The target is an Mss4-like protein from Marasmiineae.

Target sequence: MPHKGSCLCGETTIELESTHADQIVCHCTDCRQTSGSAFSTNVLAPKKGVTIKGPVKEYKITAASGNTVTRVFCSNCGSAISHLAAPFGDAQAIQTGNFADFAKIPINTELFVKDRWSGLTPIAHAAQVQAMP

Starting nanobody binder, numbered sequentially along the chain: QVQLQESGGGLVQPGGSLRLSCAASGFTFSDYYMYWVRQAPEKGLEWVSTISSDGSSAYYKDSVKGRFTVSRDNAKNTLYLQMNSLKPEDAAQYYCARDIGPKYPIFGLAYRGQGTQVTVSS

The predicted pose of the binder on its target:
Amino acid sequence: MPHKGSCLCGETTIELESTHADQIVCHCTDCRQTSGSAFSTNVLAPKKGVTIKGPVKEYKITAASGNTVTRVFCSNCGSAISHLAAPFGDAQAIQTGNFADFAKIPINTELFVKDRWSGLTPIAHAAQVQAMP
Amino acid sequence: QVQLQESGGGLVQPGGSLRLSCAASGFTFSDYYMYWVRQAPEKGLEWVSTISSDGSSAYYKDSVKGRFTVSRDNAKNTLYLQMNSLKPEDAAQYYCARDIGPKYPIFGLAYRGQGTQVTVSS
């Protein structure tokens, strides 16, 4: 079933044609700083099936791995929308916090678990992936 | 169950070439995005290349574009990395890696082999 989301101010909308039965937590520092939280929640979706409409701005940063990561956010309210990097190929990471229906979708993977805050415990039944081992 | 075995490393002069192979077993190879990653001594793991499950799309770290070519033979369950114009900074242990999920690349590299050493010295 397609997913529809929007930013805090409602001006940026996101539609996913792909169906997602699970989502991913990333604990890396960049995800924390861009979300203003201890982690981000994501799905990787093919670029062709993602429609983002409305005011957005990009911020490019070089990750510790040497990869350029492009962060997309609403230019009016600052909500994090997506991010892209060359290892993802023709997919992009979509921030699921902008989609109400993802509240019911289980997390199956935690990435960058070396950076998990000490006050959080591993999510039961989720795969635990270090940074890049 | 999941097994990845890299081979083809060795000692080469700057400007030389090597072809790495990765034999895969214990899973449906053609369903998965595959990766080459490398690690120099006392450094973190570094992404080198991504190839789509059918081999139709390939992606490279900027510093290796034009010098390295990733390919796969799904009939032989084998991944390849052709490395040309090798530089001293390419010296590392090279690993092939499989993504944790088959459908889309999430870069969750849960499986990798033991690696093969590439040494570049004059």

All structures and effects on binding here are computational predictions, not measurements.

What happens to binding of the target when the binder carries L109W?

Result: Binding probably deteriorates. In the binder's CDR3, Leu109 only grazes target Met132 and Pro133, while tryptophan rests against that proline. The closer contact does not explain the loss, and the starting design remains the parent sequence.

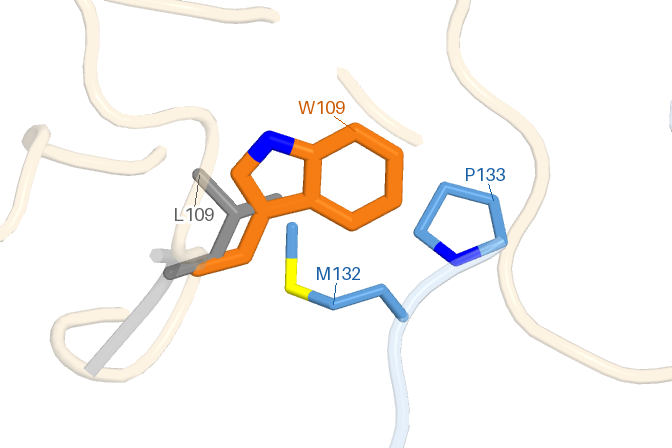
L109W beside target Met132 and Pro133, with the old side chain gray, the new one orange and target residues blue. Dashes in these pictures mark polar contacts in a single prediction; the description keeps to bonds found in a majority of the models.

How does the Y104R+I106R mutant fare compared with the parent sequence?

Result: It is predicted to fare worse. In CDR3, position 104 trades packing against target Pro46 for hydrogen bonds to target Ser18 and His20. Binder Arg106 keeps target Ile24 and forms a salt bridge with target Asp22, but loses target Leu44. The polar gains may not repay the lost nonpolar packing.

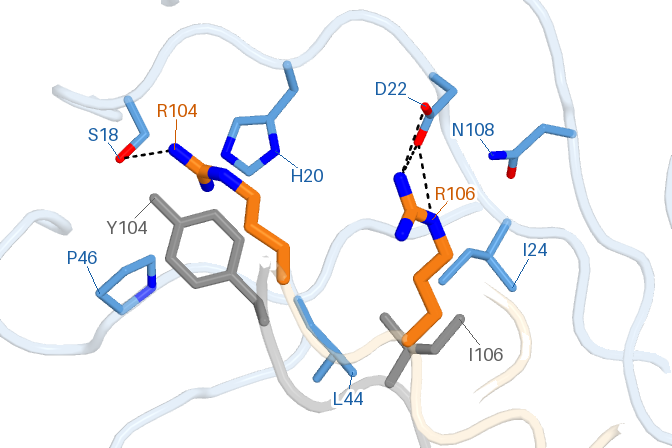
Y104R+I106R with target Ser18, His20, Asp22, Ile24, Leu44 and Pro46.

Does Y35W+F107L help, hurt, or make no difference?

Result: It is expected to hurt. Trp35 in CDR1 sits more firmly on target Pro87 than tyrosine does. In CDR3, however, leucine gives up Phe107's packing against target Pro87, Phe88 and Met132, merely skimming target residues 129 to 132. Binder Thr50 also loses its hydrogen bond to the target Pro87 backbone. The missing aromatic ring is a plausible cause.

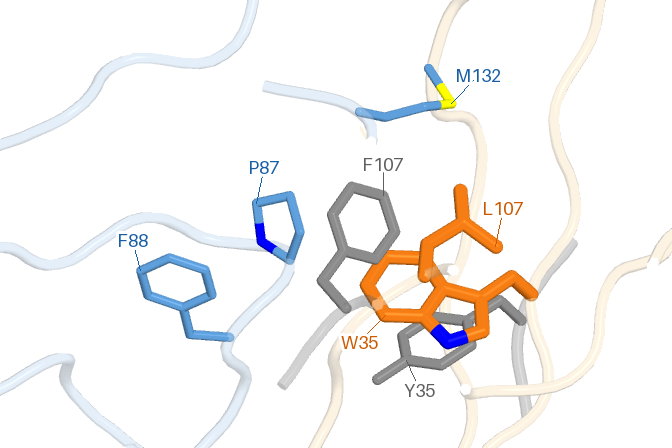
Y35W+F107L with target Pro87, Phe88 and Met132.

Would Y59H make the binder hold the target any differently?

Result: Yes, more strongly, by prediction. In CDR2, histidine keeps tyrosine's packing against target Gly89 and hydrogen-bonds to target Asp90, which tyrosine holds by the backbone. Binder Ser57 gains a hydrogen bond to the same aspartate, and binder Tyr104 meets target His20. The loop may settle better around the acid. This mutant becomes the parent sequence.

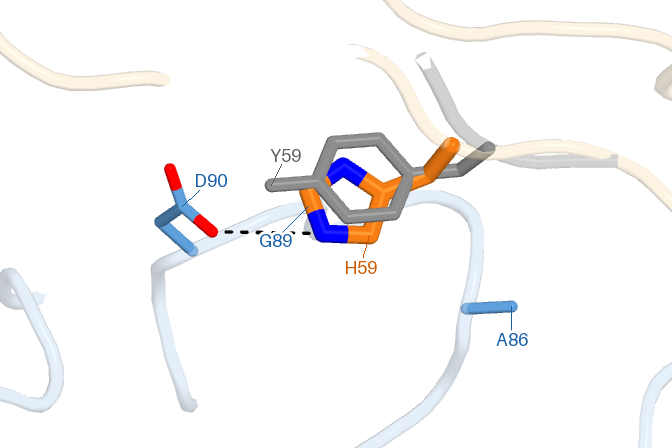
Y59H with target Ala86, Gly89 and Asp90.

What happens to binding with H59W+Y104V+G108A?

Result: Binding probably improves. Binder Trp59 gives up histidine's hydrogen bond but lies across target Gly89 and Asp90, and that aspartate gains a bond from binder Tyr33 while losing the one from binder Ser57. In CDR3, position 104 shifts from target His20 and Pro46 to target Leu44, while Ala108 brushes target Val129 as well as Leu111. Better nonpolar fit may contribute, though no substitution is isolated. All three enter the parent sequence.

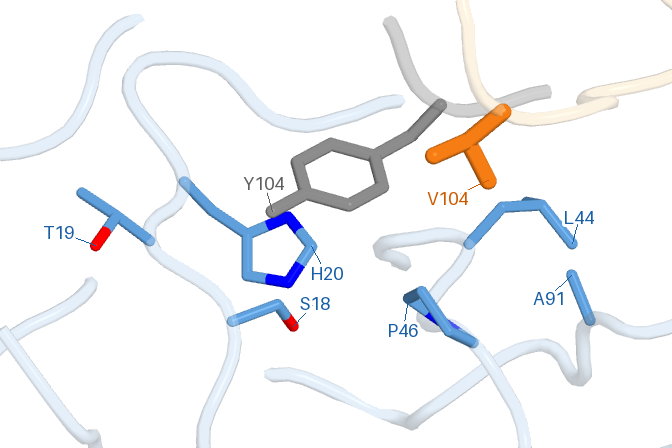
Y104V with target His20, Leu44 and Pro46.

How does W59Y+I100N+I106Y compare with the parent sequence?

Result: It is predicted to fare far worse. Binder Tyr59 keeps its position's packing and hydrogen-bonds to target Asp90, and Asn100 in CDR3 turns a faint contact with target Thr109 into a hydrogen bond. But binder positions 104 and 106 both lose target Leu44, binder Pro105 leaves target Phe88, and binder Tyr33 loses its hydrogen bond. Disturbed CDR3 packing seems to outweigh the new bonds.

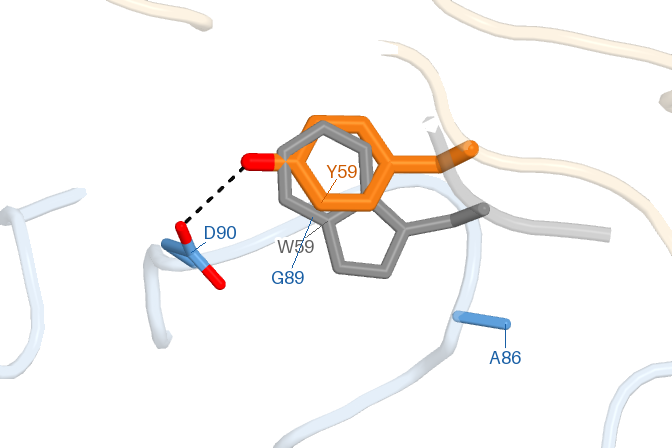
W59Y with target Ala86, Gly89 and Asp90.

How would you rate I106L+F107L: helpful, harmful, or neutral?

Result: Very harmful, as modelled. Binder Leu106 still reaches target Ile24 and Leu44, and binder Leu107 keeps target Pro87 and Met132 but loses target Phe88. Both side chains remain hydrophobic, so the large drop suggests that shape, perhaps including contact between aromatic rings, matters here.

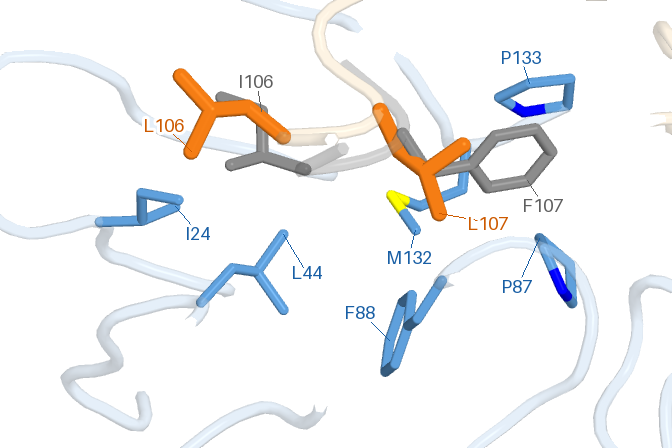
I106L+F107L with target Ile24, Leu44, Pro87, Phe88 and Met132.

Would T50V+P105G+F107M bind any differently from the parent sequence?

Result: Yes, probably far more weakly. The mutant cannot be placed reliably on the target, so only the old contacts offer clues. Valine lacks the hydroxyl that binder Thr50 offers the target Pro87 backbone, glycine removes the rigid ring lying against target Phe88 and Ala91, and methionine replaces binder Phe107's flat face with a flexible chain.

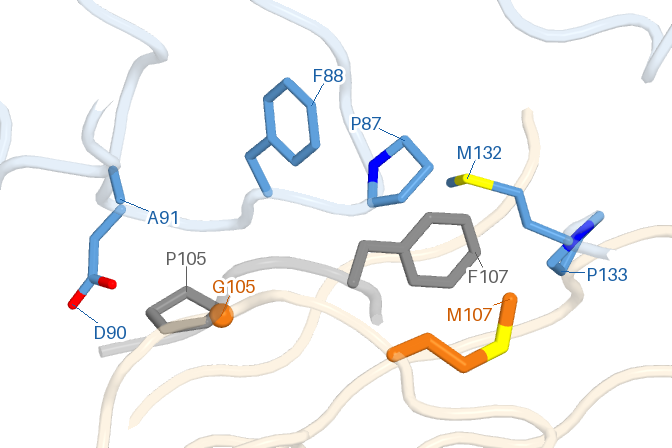
P105G+F107M laid onto the parent's pose, with target Pro87, Phe88, Ala91 and Met132.

What happens when the binder carries Y33R+W59H+P105R?

Result: Binding probably deteriorates sharply, and no dependable complex emerges. In the parent sequence, binder Tyr33 and Trp59 engage target Asp90, while binder Pro105 meets target Phe88 and Ala91. A long, charged arginine may suit that nonpolar spot poorly, but the three effects cannot be separated.

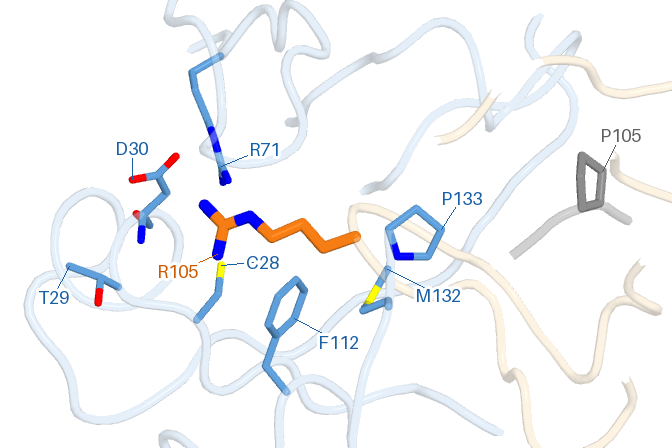
P105R laid onto the parent's pose, with target Cys28, Thr29, Asp30, Arg71 and Phe112.

How does the T50W+I106F+F107R mutant fare against the target?

Result: It is computed to fare far worse than the parent sequence, with its position left uncertain. Tryptophan puts bulk where binder Thr50 bonds to the target backbone, phenylalanine enlarges the side chain facing target Ile24 and Leu44, and arginine brings charge to target Pro87, Phe88 and Met132. Crowding and buried charge are both possible causes.

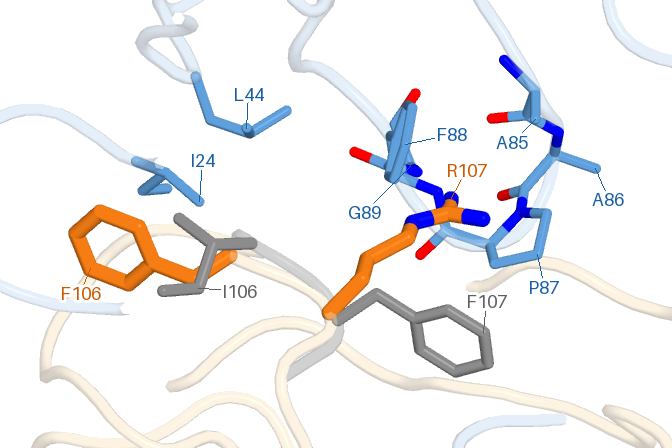
I106F+F107R laid onto the parent's pose, with target Ile24, Leu44, Pro87 and Phe88.

Does Y33K+W59Q+A108L help, hurt, or leave binding level?

Result: It is expected to hurt badly, and the new contacts cannot be assigned. The binder loses the aromatic residues Tyr33 and Trp59 around target Asp90, while leucine may be too large where alanine lightly meets target Leu111 and Val129. Offering the aspartate a lysine does not rescue this combination.

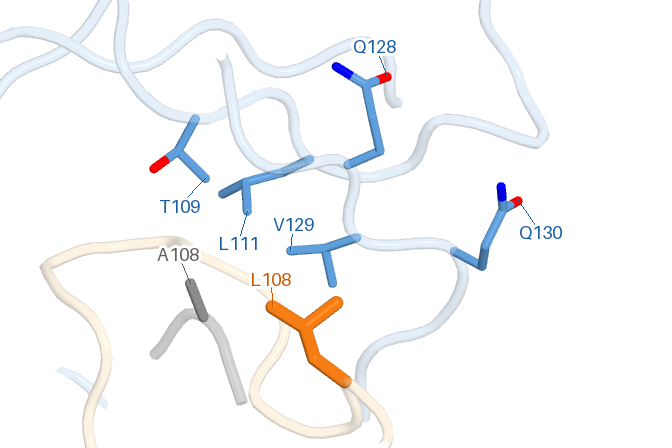
A108L laid onto the parent's pose, with target Thr109, Leu111 and Val129.

Would T50D change how the binder holds the target?

Result: Yes, predicted binding is far weaker, with no trustworthy placement. Thr50 in CDR2 hydrogen-bonds to the backbone of target Pro87, whose carbonyl needs a donor. Charged aspartate cannot donate and is costly to remove from water, which may explain why this substitution alone does so much damage.

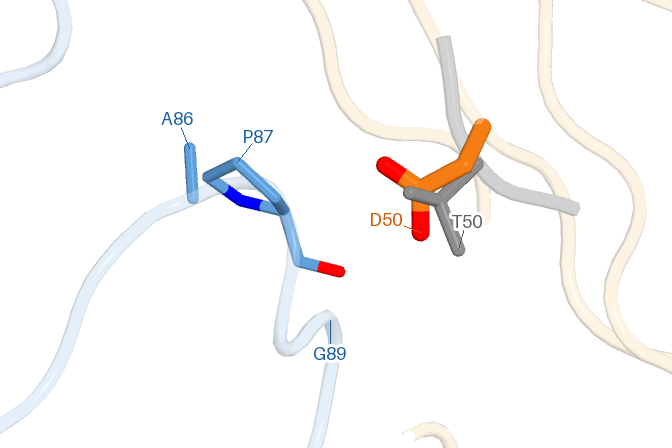
T50D laid onto the parent's pose, with target Ala86, Pro87 and Gly89.

What happens to binding with S52R+G101K?

Result: Binding probably improves. Neither original residue touches the target consistently. Now Arg52 in CDR2 forms a salt bridge with target Asp90, and Lys101 in CDR3 forms one with target Asp22. Binder Lys61 also gains a hydrogen bond to the target Ser65 backbone, and binder Leu109 settles against target Met132. Long positive side chains apparently reach the acids without sacrificing packing. This mutant becomes the parent sequence.

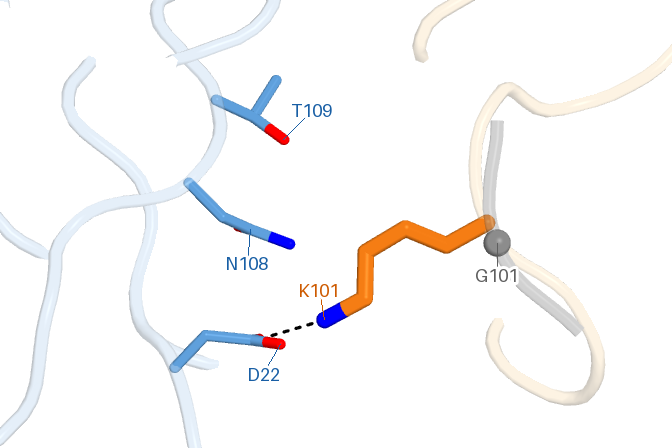
G101K with target Asp22, Asn108 and Thr109.

How does Y35I+P105V+I106L fare compared with the parent sequence?

Result: It is predicted to fare much worse. Binder position 35 loses its faint contact with target Pro87. Binder Val105 only grazes the target, whereas proline fits against target Phe88 and Ala91. Binder Leu106 keeps isoleucine's partners, but binder Phe107 loses target Phe88 and binder Lys61 loses its hydrogen bond. A change in CDR3's shape could be responsible.

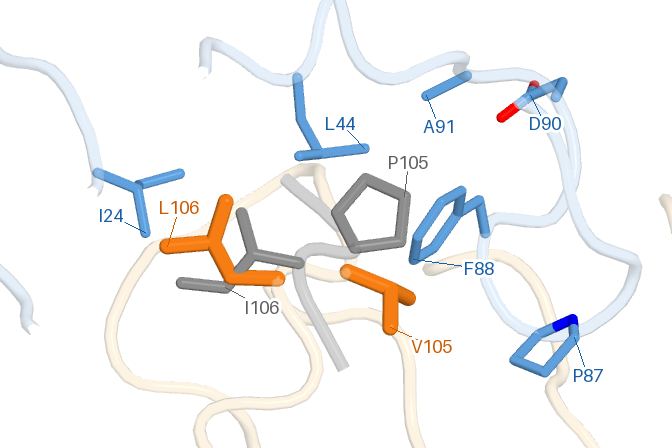
P105V+I106L with target Ile24, Leu44, Phe88 and Ala91.

Is T50S+R52A helpful, harmful, or neutral?

Result: Harmful, by prediction. Binder Ser50 preserves the bond to the target Pro87 backbone, but binder Ala52 cannot keep the salt bridge to target Asp90, and binder Leu109 slips from target Met132. The lost charge pair is the likelier cause, although threonine's methyl group may also matter.

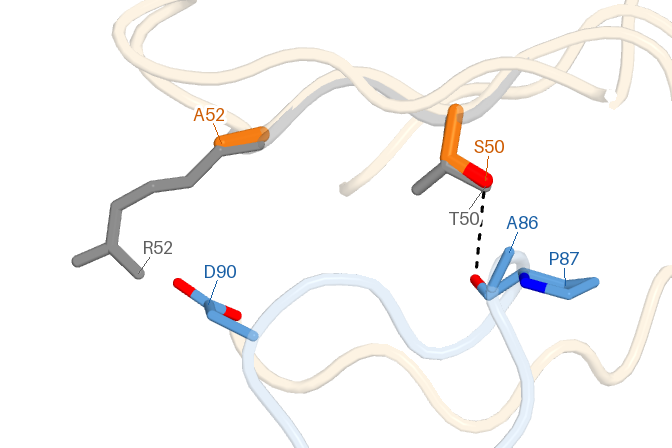
T50S+R52A with target Ala86, Pro87 and Asp90.

Would the I106F mutant bind any differently from the parent sequence?

Result: Yes, probably more weakly. Phenylalanine meets target Ile24 and Leu44 just as isoleucine does, and binder Lys101 adds a hydrogen bond to target Asn108. These contacts do not account for the decline; compact, branched isoleucine may simply fit better.

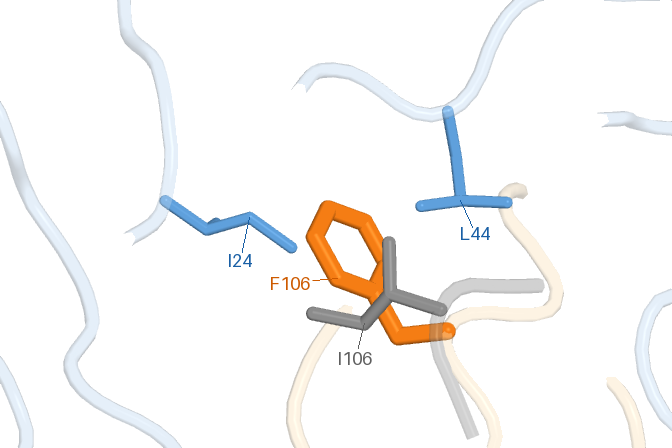
I106F with target Ile24 and Leu44.

What happens when the binder carries Y33N+Y35L+F107R?

Result: Binding probably deteriorates greatly, and the arrangement of the complex is unresolved. CDR1 loses the tyrosines that bond to target Asp90 and skim target Pro87, while arginine replaces the ring facing target Pro87, Phe88 and Met132. Every mutant lacking binder Phe107 is predicted to suffer, though each carries other substitutions too.

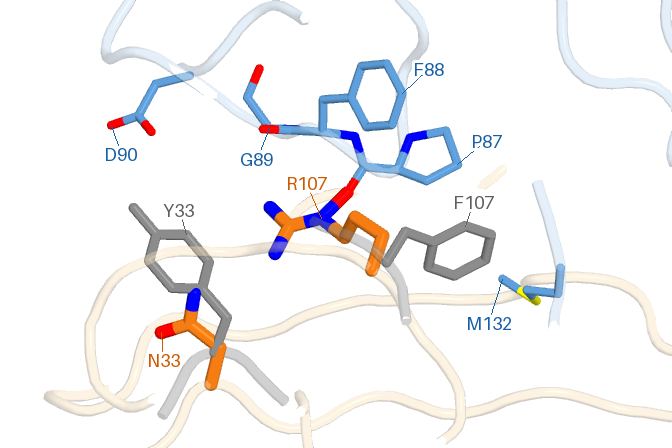
Y33N+F107R laid onto the parent's pose, with target Pro87, Phe88, Asp90 and Met132.

The best design overall carries S52R+Y59W+G101K+Y104V+G108A. It has a confidently modelled interface and is predicted to bind far better than the starting design.

Final sequence: QVQLQESGGGLVQPGGSLRLSCAASGFTFSDYYMYWVRQAPEKGLEWVSTIRSDGSSAWYKDSVKGRFTVSRDNAKNTLYLQMNSLKPEDAAQYYCARDIKPKVPIFALAYRGQGTQVTVSS

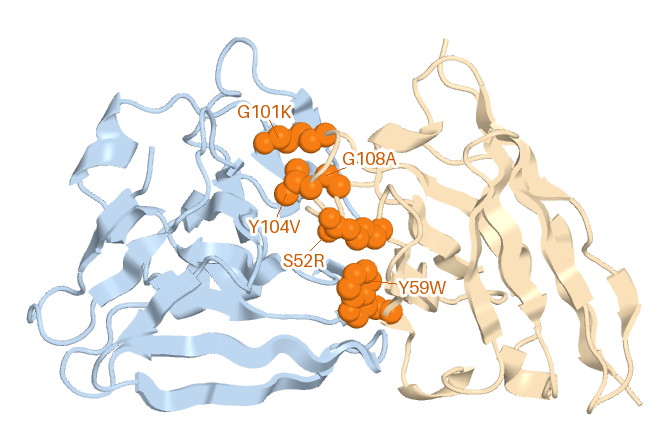
The final complex, with the target pale blue, the binder pale orange and side chains that differ from the start as orange spheres.

The predictions favor a closely fitted nonpolar CDR3: Val104 on target Leu44, Pro105 on target Phe88 and Ala91, Ile106 on target Ile24 and Leu44, and aromatic Phe107 on target Pro87, Phe88 and Met132. The binder's framework Leu45 and Trp47 extend this packing around target Met132 and Pro87, and binder position 50 suits a small hydrogen-bond donor such as threonine.

Around that core, they favor binder Tyr33, Trp59 and positively charged Arg52 at target Asp90, and binder Lys101 at target Asp22, though these residues are judged only in combinations. They argue against aspartate at binder position 50, tryptophan at 109, phenylalanine at 106, and combinations that replace any of 105 to 107, even with other hydrophobic residues. New polar contacts look most useful when they come from idle positions and leave the existing packing intact.